# Designing a minibinder against a Rad60/SUMO-like domain

A phenylalanine on a β-strand lies at the center of this site, between a charged helix and an acidic loop. The target is a Rad60/SUMO-like domain-containing protein from the IRL clade, and the binder has 63 residues. None of these binders has been made or assayed, and all structures and binding effects are predictions.

Target sequence: MSNMASNDDKLASKGKSLVKAEDDGIVYVKISIKGLDGRELFFKVNQDKFLVRAFKKYCEEMELEYHTMQFLLDDGQRIRGEHQTPKMLNVENGAEITAANPQTGGGGPTL

Starting binder: PSIREIARRMVREYEAEGEDLEPLDYILVPPGSGFSRAEIDRFYDEFDRIRNERIRRARAAAQ

Computed backbone of the complex, before any changes:
């Protein structure tokens, strides 16, 4: 889905709908979150919910401090999980989010 | 443990934590499961099937 931007959606109804509604009427998107250490977790996320809960869960499972982490789209865009949903970011199934800790990469023990 | 059994356990864990199954914020594939991509897709399918059955039963019981 390389050229499907939300502000240029003239391609509506090109013969196959990308509807992802579930029984509850909510659309979920399948993503992965992958740390620079290669550890990857797989989520299916509510398209209308902020990503922060999934990001915090990733950190909990990976024993990382949420507030020390950056979460990046594959184009390098930084995700603000408390304010952005998959829908706002046009995240599609199969998207990979990179989790990085810039302080660990250059840092000291302060995290 | 089969993927279906794992999915059933995860649905029950979400319920035990007070999560409302409808709607969920997210579904996490069990960390460390070693699931292939095909197994991940099967896990999601089984999770959704079990979740939807639980929702229907809860709605019927509330009628």

At the start, binder residues Ile27 and Val29 form backbone hydrogen bonds with target Lys44 and Phe42, on either side of the central Phe43. The binder's second helix lies against the same strand. Each design alters the current lead and is compared with it.

## L28V

With L28V, the design ranks higher and becomes the current lead. In the binder's strand, leucine touches target Leu41, Phe43, Lys57 and Glu61, while valine concentrates on the hydrophobic pair, Leu41 and Phe43. Valine's preference for strands may help, though the contacts leave the cause open.

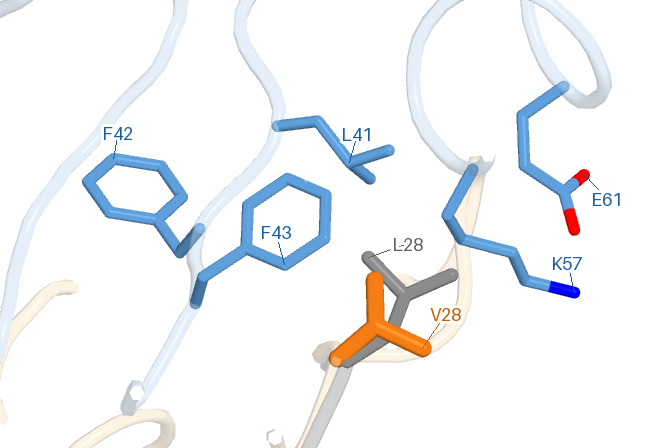
L28V near target Leu41, Phe43, Lys57 and Glu61, with the old side chain gray, the new one orange and target residues blue. In every panel, a dashed line is a polar contact in that particular model; some don't hold up in repeat predictions, and the text doesn't count them.

## V28A

V28A is expected to give a weaker binder, so valine stays. Alanine touches target Phe43 and Lys57 but loses Leu41. A lone methyl group probably covers too little of this hydrophobic patch.

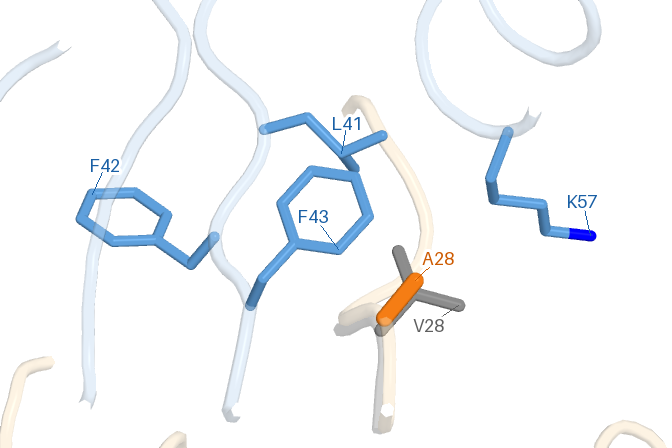
V28A beside target Leu41, Phe43 and Lys57.

## I27Q and V28A

Together, I27Q and V28A rank far lower and are dropped. Glutamine keeps the backbone bond to target Lys44 but loses isoleucine's packing against it, and alanine touches only Phe43. Thinner nonpolar coverage along the binder's strand may explain a loss larger than that of V28A alone.

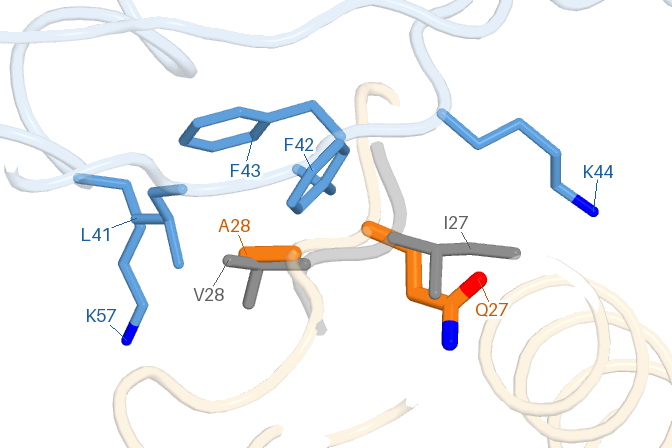
I27Q and V28A facing target Leu41, Phe43 and Lys44.

## D48E

D48E is predicted to stabilize the complex and is carried forward. On the binder's second helix, either acid forms a salt bridge with target Lys44 and sits near the like-charged Glu22. Glutamate's longer reach and better helix propensity are plausible advantages. Binder Glu19 also gains packing against target Arg53.

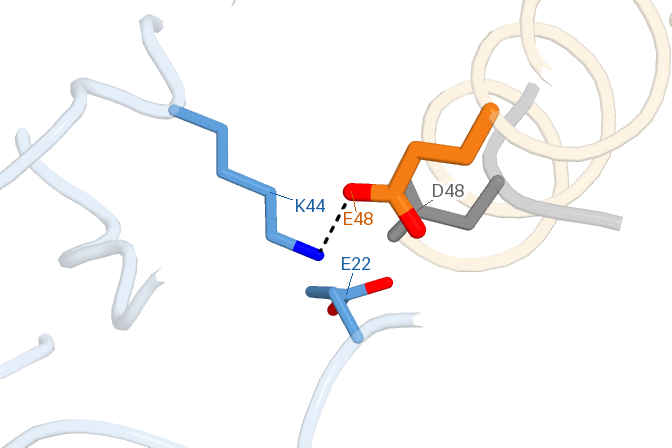
D48E with target Glu22 and Lys44.

## E19R and V28D

The pair E19R and V28D ranks far lower and is discarded. No reliable bound arrangement emerges. The first change replaces a loop residue's salt bridge to target Arg53 with a like charge, and the second puts an acid where valine meets target Leu41 and Phe43. Either could be responsible.

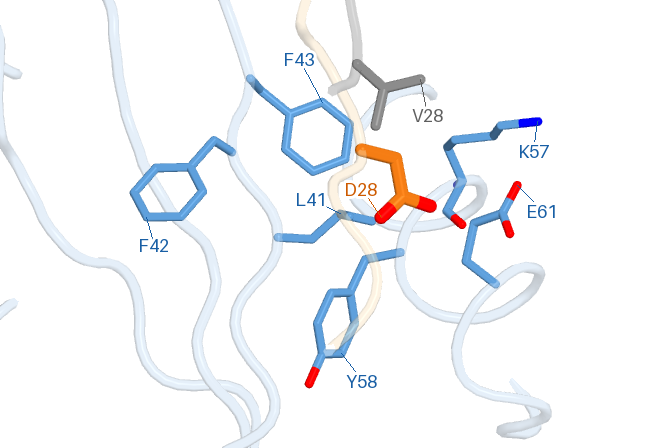
V28D, laid onto the earlier pose, near target Leu41, Phe43 and Lys57.

## Y44F

Y44F is predicted to destabilize the complex, and tyrosine is retained. The ring, on the binder's second helix, still rests against target Lys30, Phe43 and Lys44. Without the hydroxyl, however, the hydrogen bond to the backbone of target Phe43 disappears, which likely accounts for the loss.

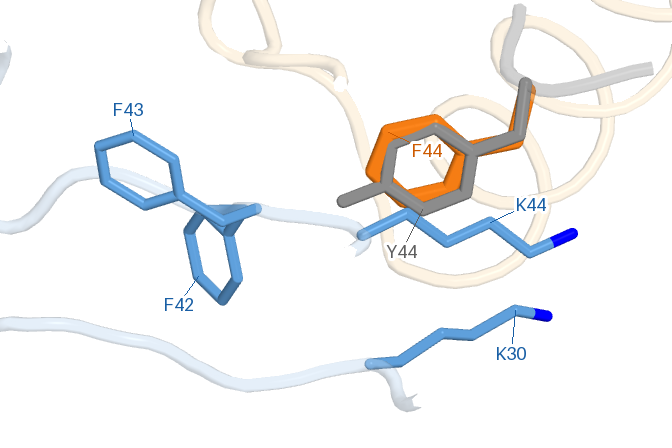
Y44F among target Lys30, Phe43 and Lys44.

## V28M

V28M ranks about level with the current lead, which keeps valine. Methionine holds target Phe43 and Lys57 and trades Leu41 for Glu61. The position evidently accepts a longer nonpolar chain, though the contacts do not show why methionine matches valine when leucine falls short.

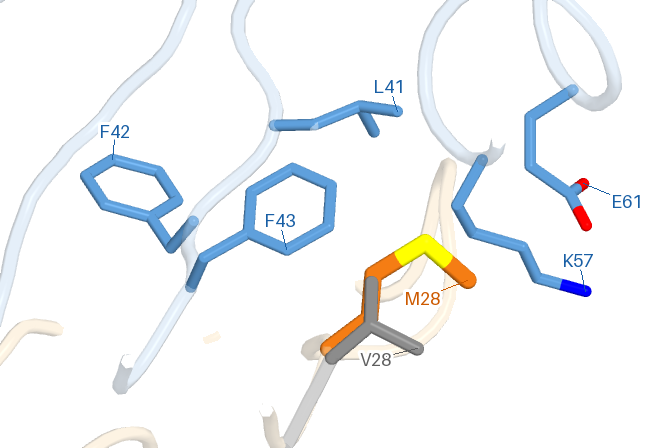
V28M near target Leu41, Phe43, Lys57 and Glu61.

## D25S

Predicted binding is essentially unchanged by D25S, and aspartate stays. In this binder loop, serine preserves the backbone bond to target Asn46, gives up packing on Lys49 and Arg53, and replaces the Arg53 salt bridge with a hydrogen bond. A neutral polar partner appears sufficient.

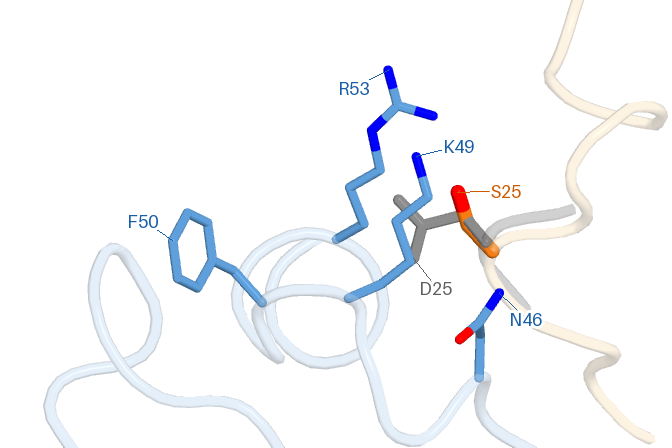
D25S beside target Asn46, Lys49 and Arg53.

## E48N

E48N yields what is expected to be a weaker binder and is set aside. Asparagine only grazes target Glu22 and Lys44. Losing the Lys44 salt bridge seems to outweigh any relief from repulsion by Glu22.

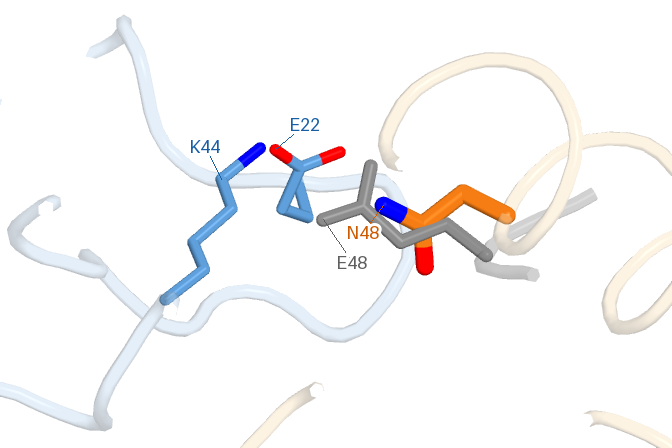
E48N with target Glu22 and Lys44.

## N52T

With N52T, the design ranks lower and is not kept. Asparagine, on the binder's second helix, only brushes target Asp23. Threonine makes no lasting contact, and the binder shifts on the target. Its β-branch may suit the helix poorly, since so faint a contact explains little.

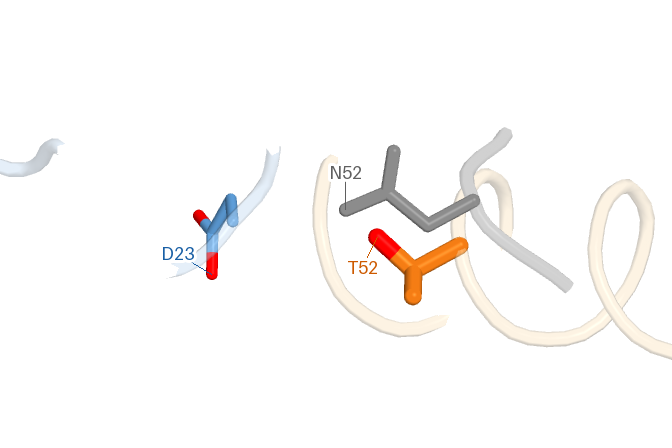
N52T near target Asp23.

## Y26Q and V29A

Combining Y26Q and V29A is predicted to destabilize the complex severely, so neither is kept. The model finds no dependable placement for the binder. In the current lead, tyrosine lies against target Phe43, Val45, Arg53 and Lys57, and valine covers Phe42. Both changes remove nonpolar surface from the pairing segment, and their effects cannot be separated.

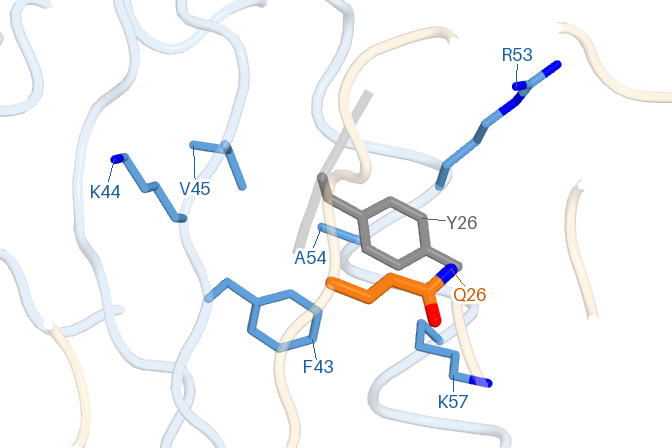
Y26Q, laid onto the earlier pose, among target Phe43, Val45, Arg53 and Lys57.

## N52F and E53R

The design with N52F and E53R is expected to be a stronger binder and becomes the current lead. Where asparagine scarcely reaches Asp23, phenylalanine spreads across the target's Glu22, Asp23 and Asp24. Binder position 53 has no steady contact before or after, although arginine could complement the acidic loop from a distance. Neither change is tried alone, so the credit is shared.

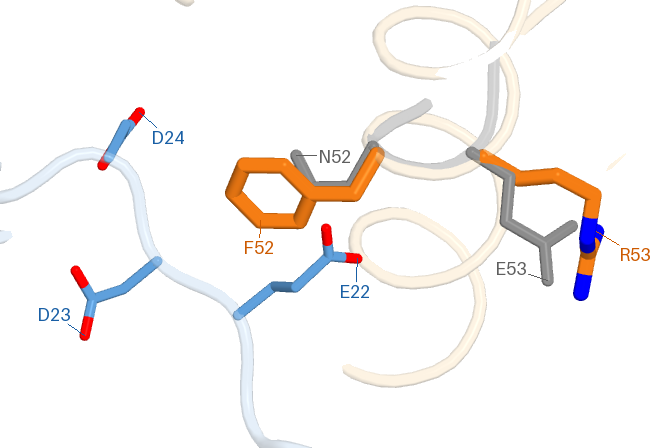
N52F and E53R by target Glu22, Asp23 and Asp24.

## R51K

R51K ranks far lower, and arginine remains. Both residues form a salt bridge from the binder's second helix to target Asp24. Elsewhere, binder Glu17 loses its bridge to target Lys57, and binder Leu24 loses target Tyr28 and Asn46. Arginine's broad guanidinium group may hold the arrangement better, but the local contact does not explain so large a drop.

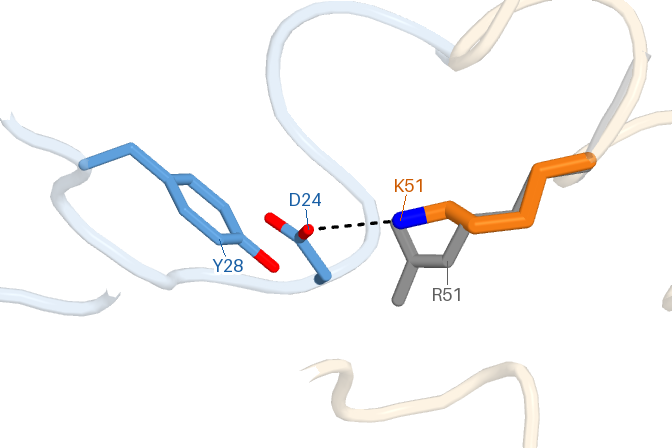
R51K near target Asp24 and Tyr28, with the old binder laid onto the new pose.

## E19K and E48L

E19K with E48L is predicted to destabilize the complex, and both are dropped. Lysine puts a like charge beside target Arg53, where glutamate makes a salt bridge. Binder Glu48 only skims target Tyr28 and Lys44 in this lead's model, and leucine only skims Lys44. Repulsion at position 19 and lost charge at 48 could each contribute.

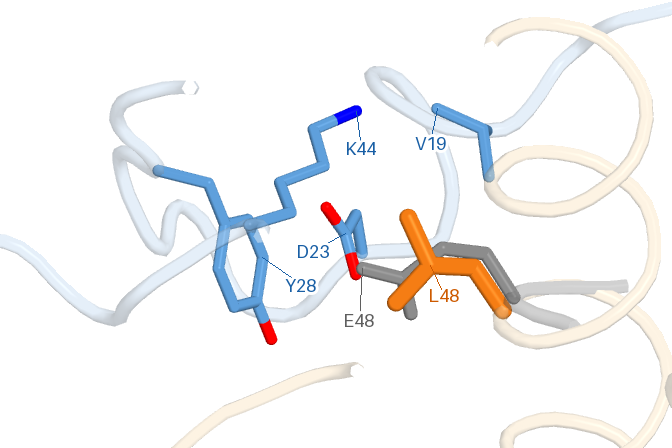
E48L near target Tyr28 and Lys44.

## E19G

E19G ranks higher and joins the current lead. Glycine gives up both the packing and the salt bridge with target Arg53, while binder Asp25 gains a bridge to target Lys49. Glycine may let the binder's loop settle more comfortably, and the lost bridge is evidently dispensable.

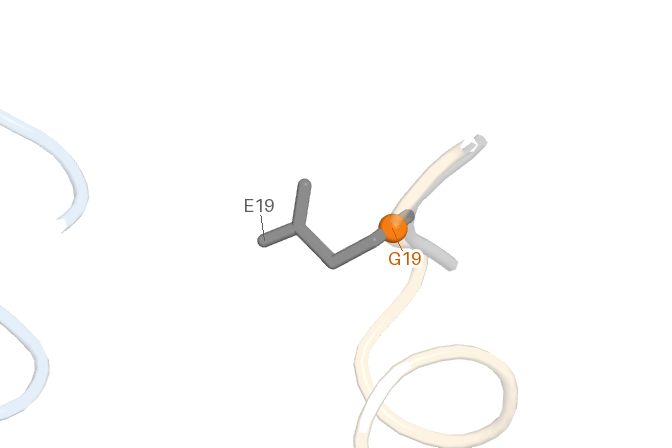
E19G, with the old binder laid onto the new pose and no target residue close enough to draw.

## V28E and Y44F

A much weaker binder is expected from V28E plus Y44F, and the current lead stands. Glutamate loses target Leu41 and approaches the like-charged Glu61, phenylalanine again lacks the bond to the target's Phe43 backbone, and the binder shifts. Y44F alone costs less in an earlier lead, suggesting that the acid adds to the penalty.

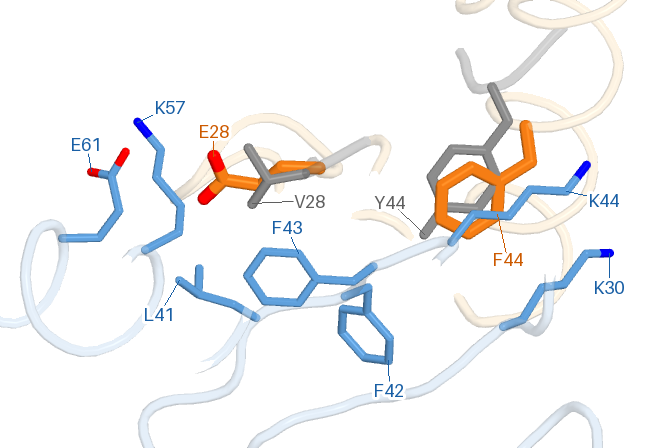
V28E and Y44F near target Lys30, Leu41, Phe43 and Glu61.

## Y26L and F52Y

Y26L and F52Y together rank far lower and are not adopted. Leucine keeps target Phe43, Val45, Arg53 and Ala54 but misses Lys57, whose charged tip could favor an aromatic neighbor. Tyrosine at 52 touches only Asp23 of the target's acidic loop. Coverage shrinks at both places, and either may matter.

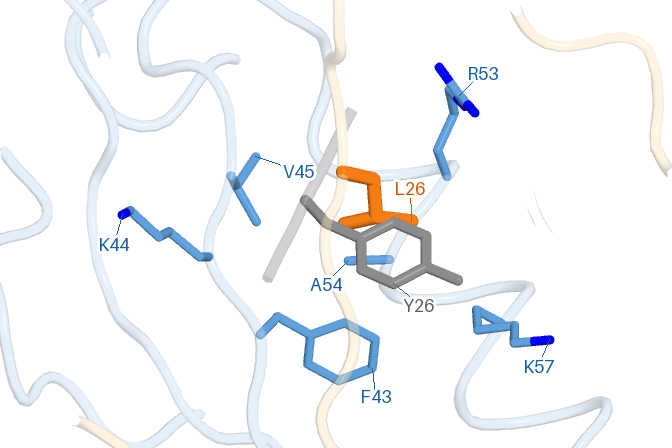
Y26L among target Phe43, Val45, Arg53, Ala54 and Lys57.

## R56H

R56H makes no clear difference to predicted stability, so arginine stays. Late in the binder's second helix, both residues lie against target Glu22, and histidine adds a hydrogen bond to it. A full positive charge seems unnecessary here.

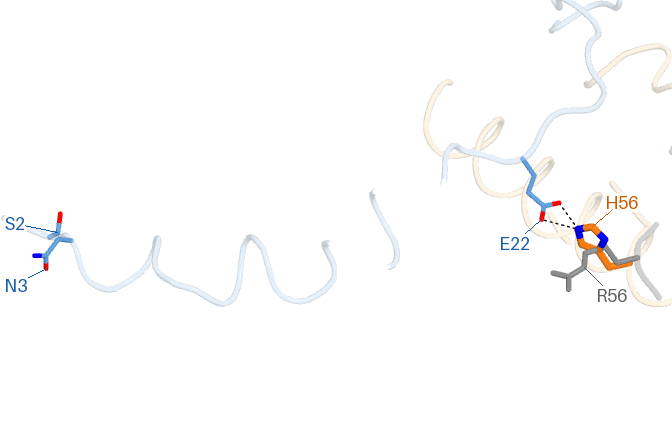
R56H near target Ser2, Asn3 and Glu22.

## R8K

With R8K, the ranking is about the same, and the current lead is unchanged. Neither residue holds a contact with the target from this spot in the binder's first helix, and the charge is conserved.

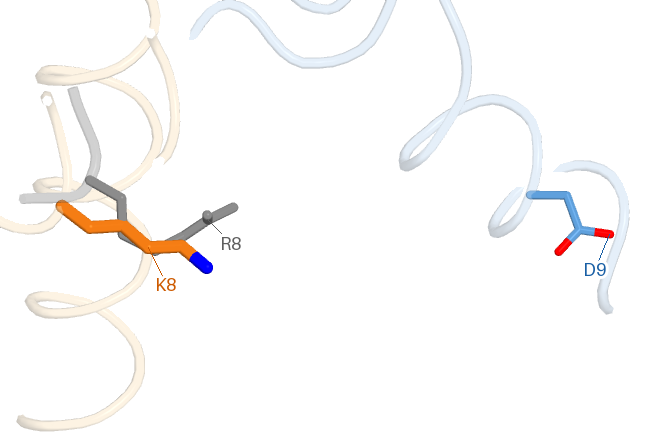
R8K with target Asp9.

## The resulting binder

The best design carries E19G, L28V, D48E, N52F and E53R. It ranks far higher than the starting binder, and its interface is predicted with confidence.

Final sequence: PSIREIARRMVREYEAEGGDLEPLDYIVVPPGSGFSRAEIDRFYDEFERIRFRRIRRARAAAQ

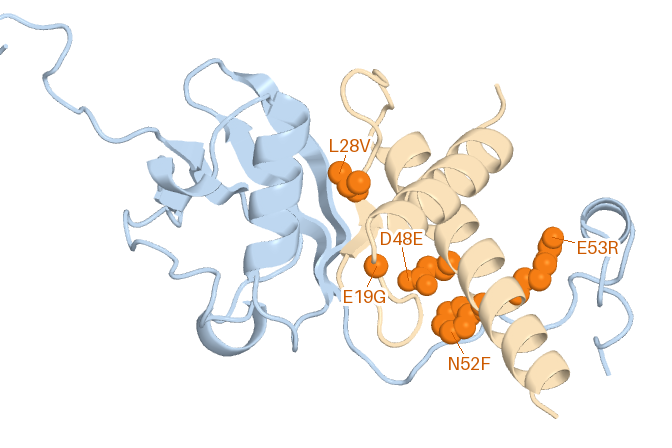
The final complex, with the target pale blue, the binder pale orange and side chains that differ from the start as orange spheres.

## What this target wants

The predictions favor a binder whose residues 25 to 29 pair with the backbone of target Phe42, Lys44 and Asn46. Along that segment, they favor tyrosine at 26 against target Phe43 and the neighboring helix, nonpolar side chains at 27 and 29, and valine or methionine at 28. The evidence for 26, 27 and 29 comes from paired changes.

On the binder's second helix, they favor Tyr44 with its hydroxyl, Glu48 toward target Lys44, and Arg51 toward target Asp24. Phenylalanine at 52, introduced with arginine at 53, covers the target's acidic loop. Glycine is preferred at binder position 19, while 8, 25 and 56 tolerate the alternatives tried.

The changes to avoid are alanine at 28, phenylalanine at 44, asparagine at 48, lysine at 51 and threonine at 52. Acids at 28 and positive charges at 19 also look unfavorable, though each appears only alongside another change.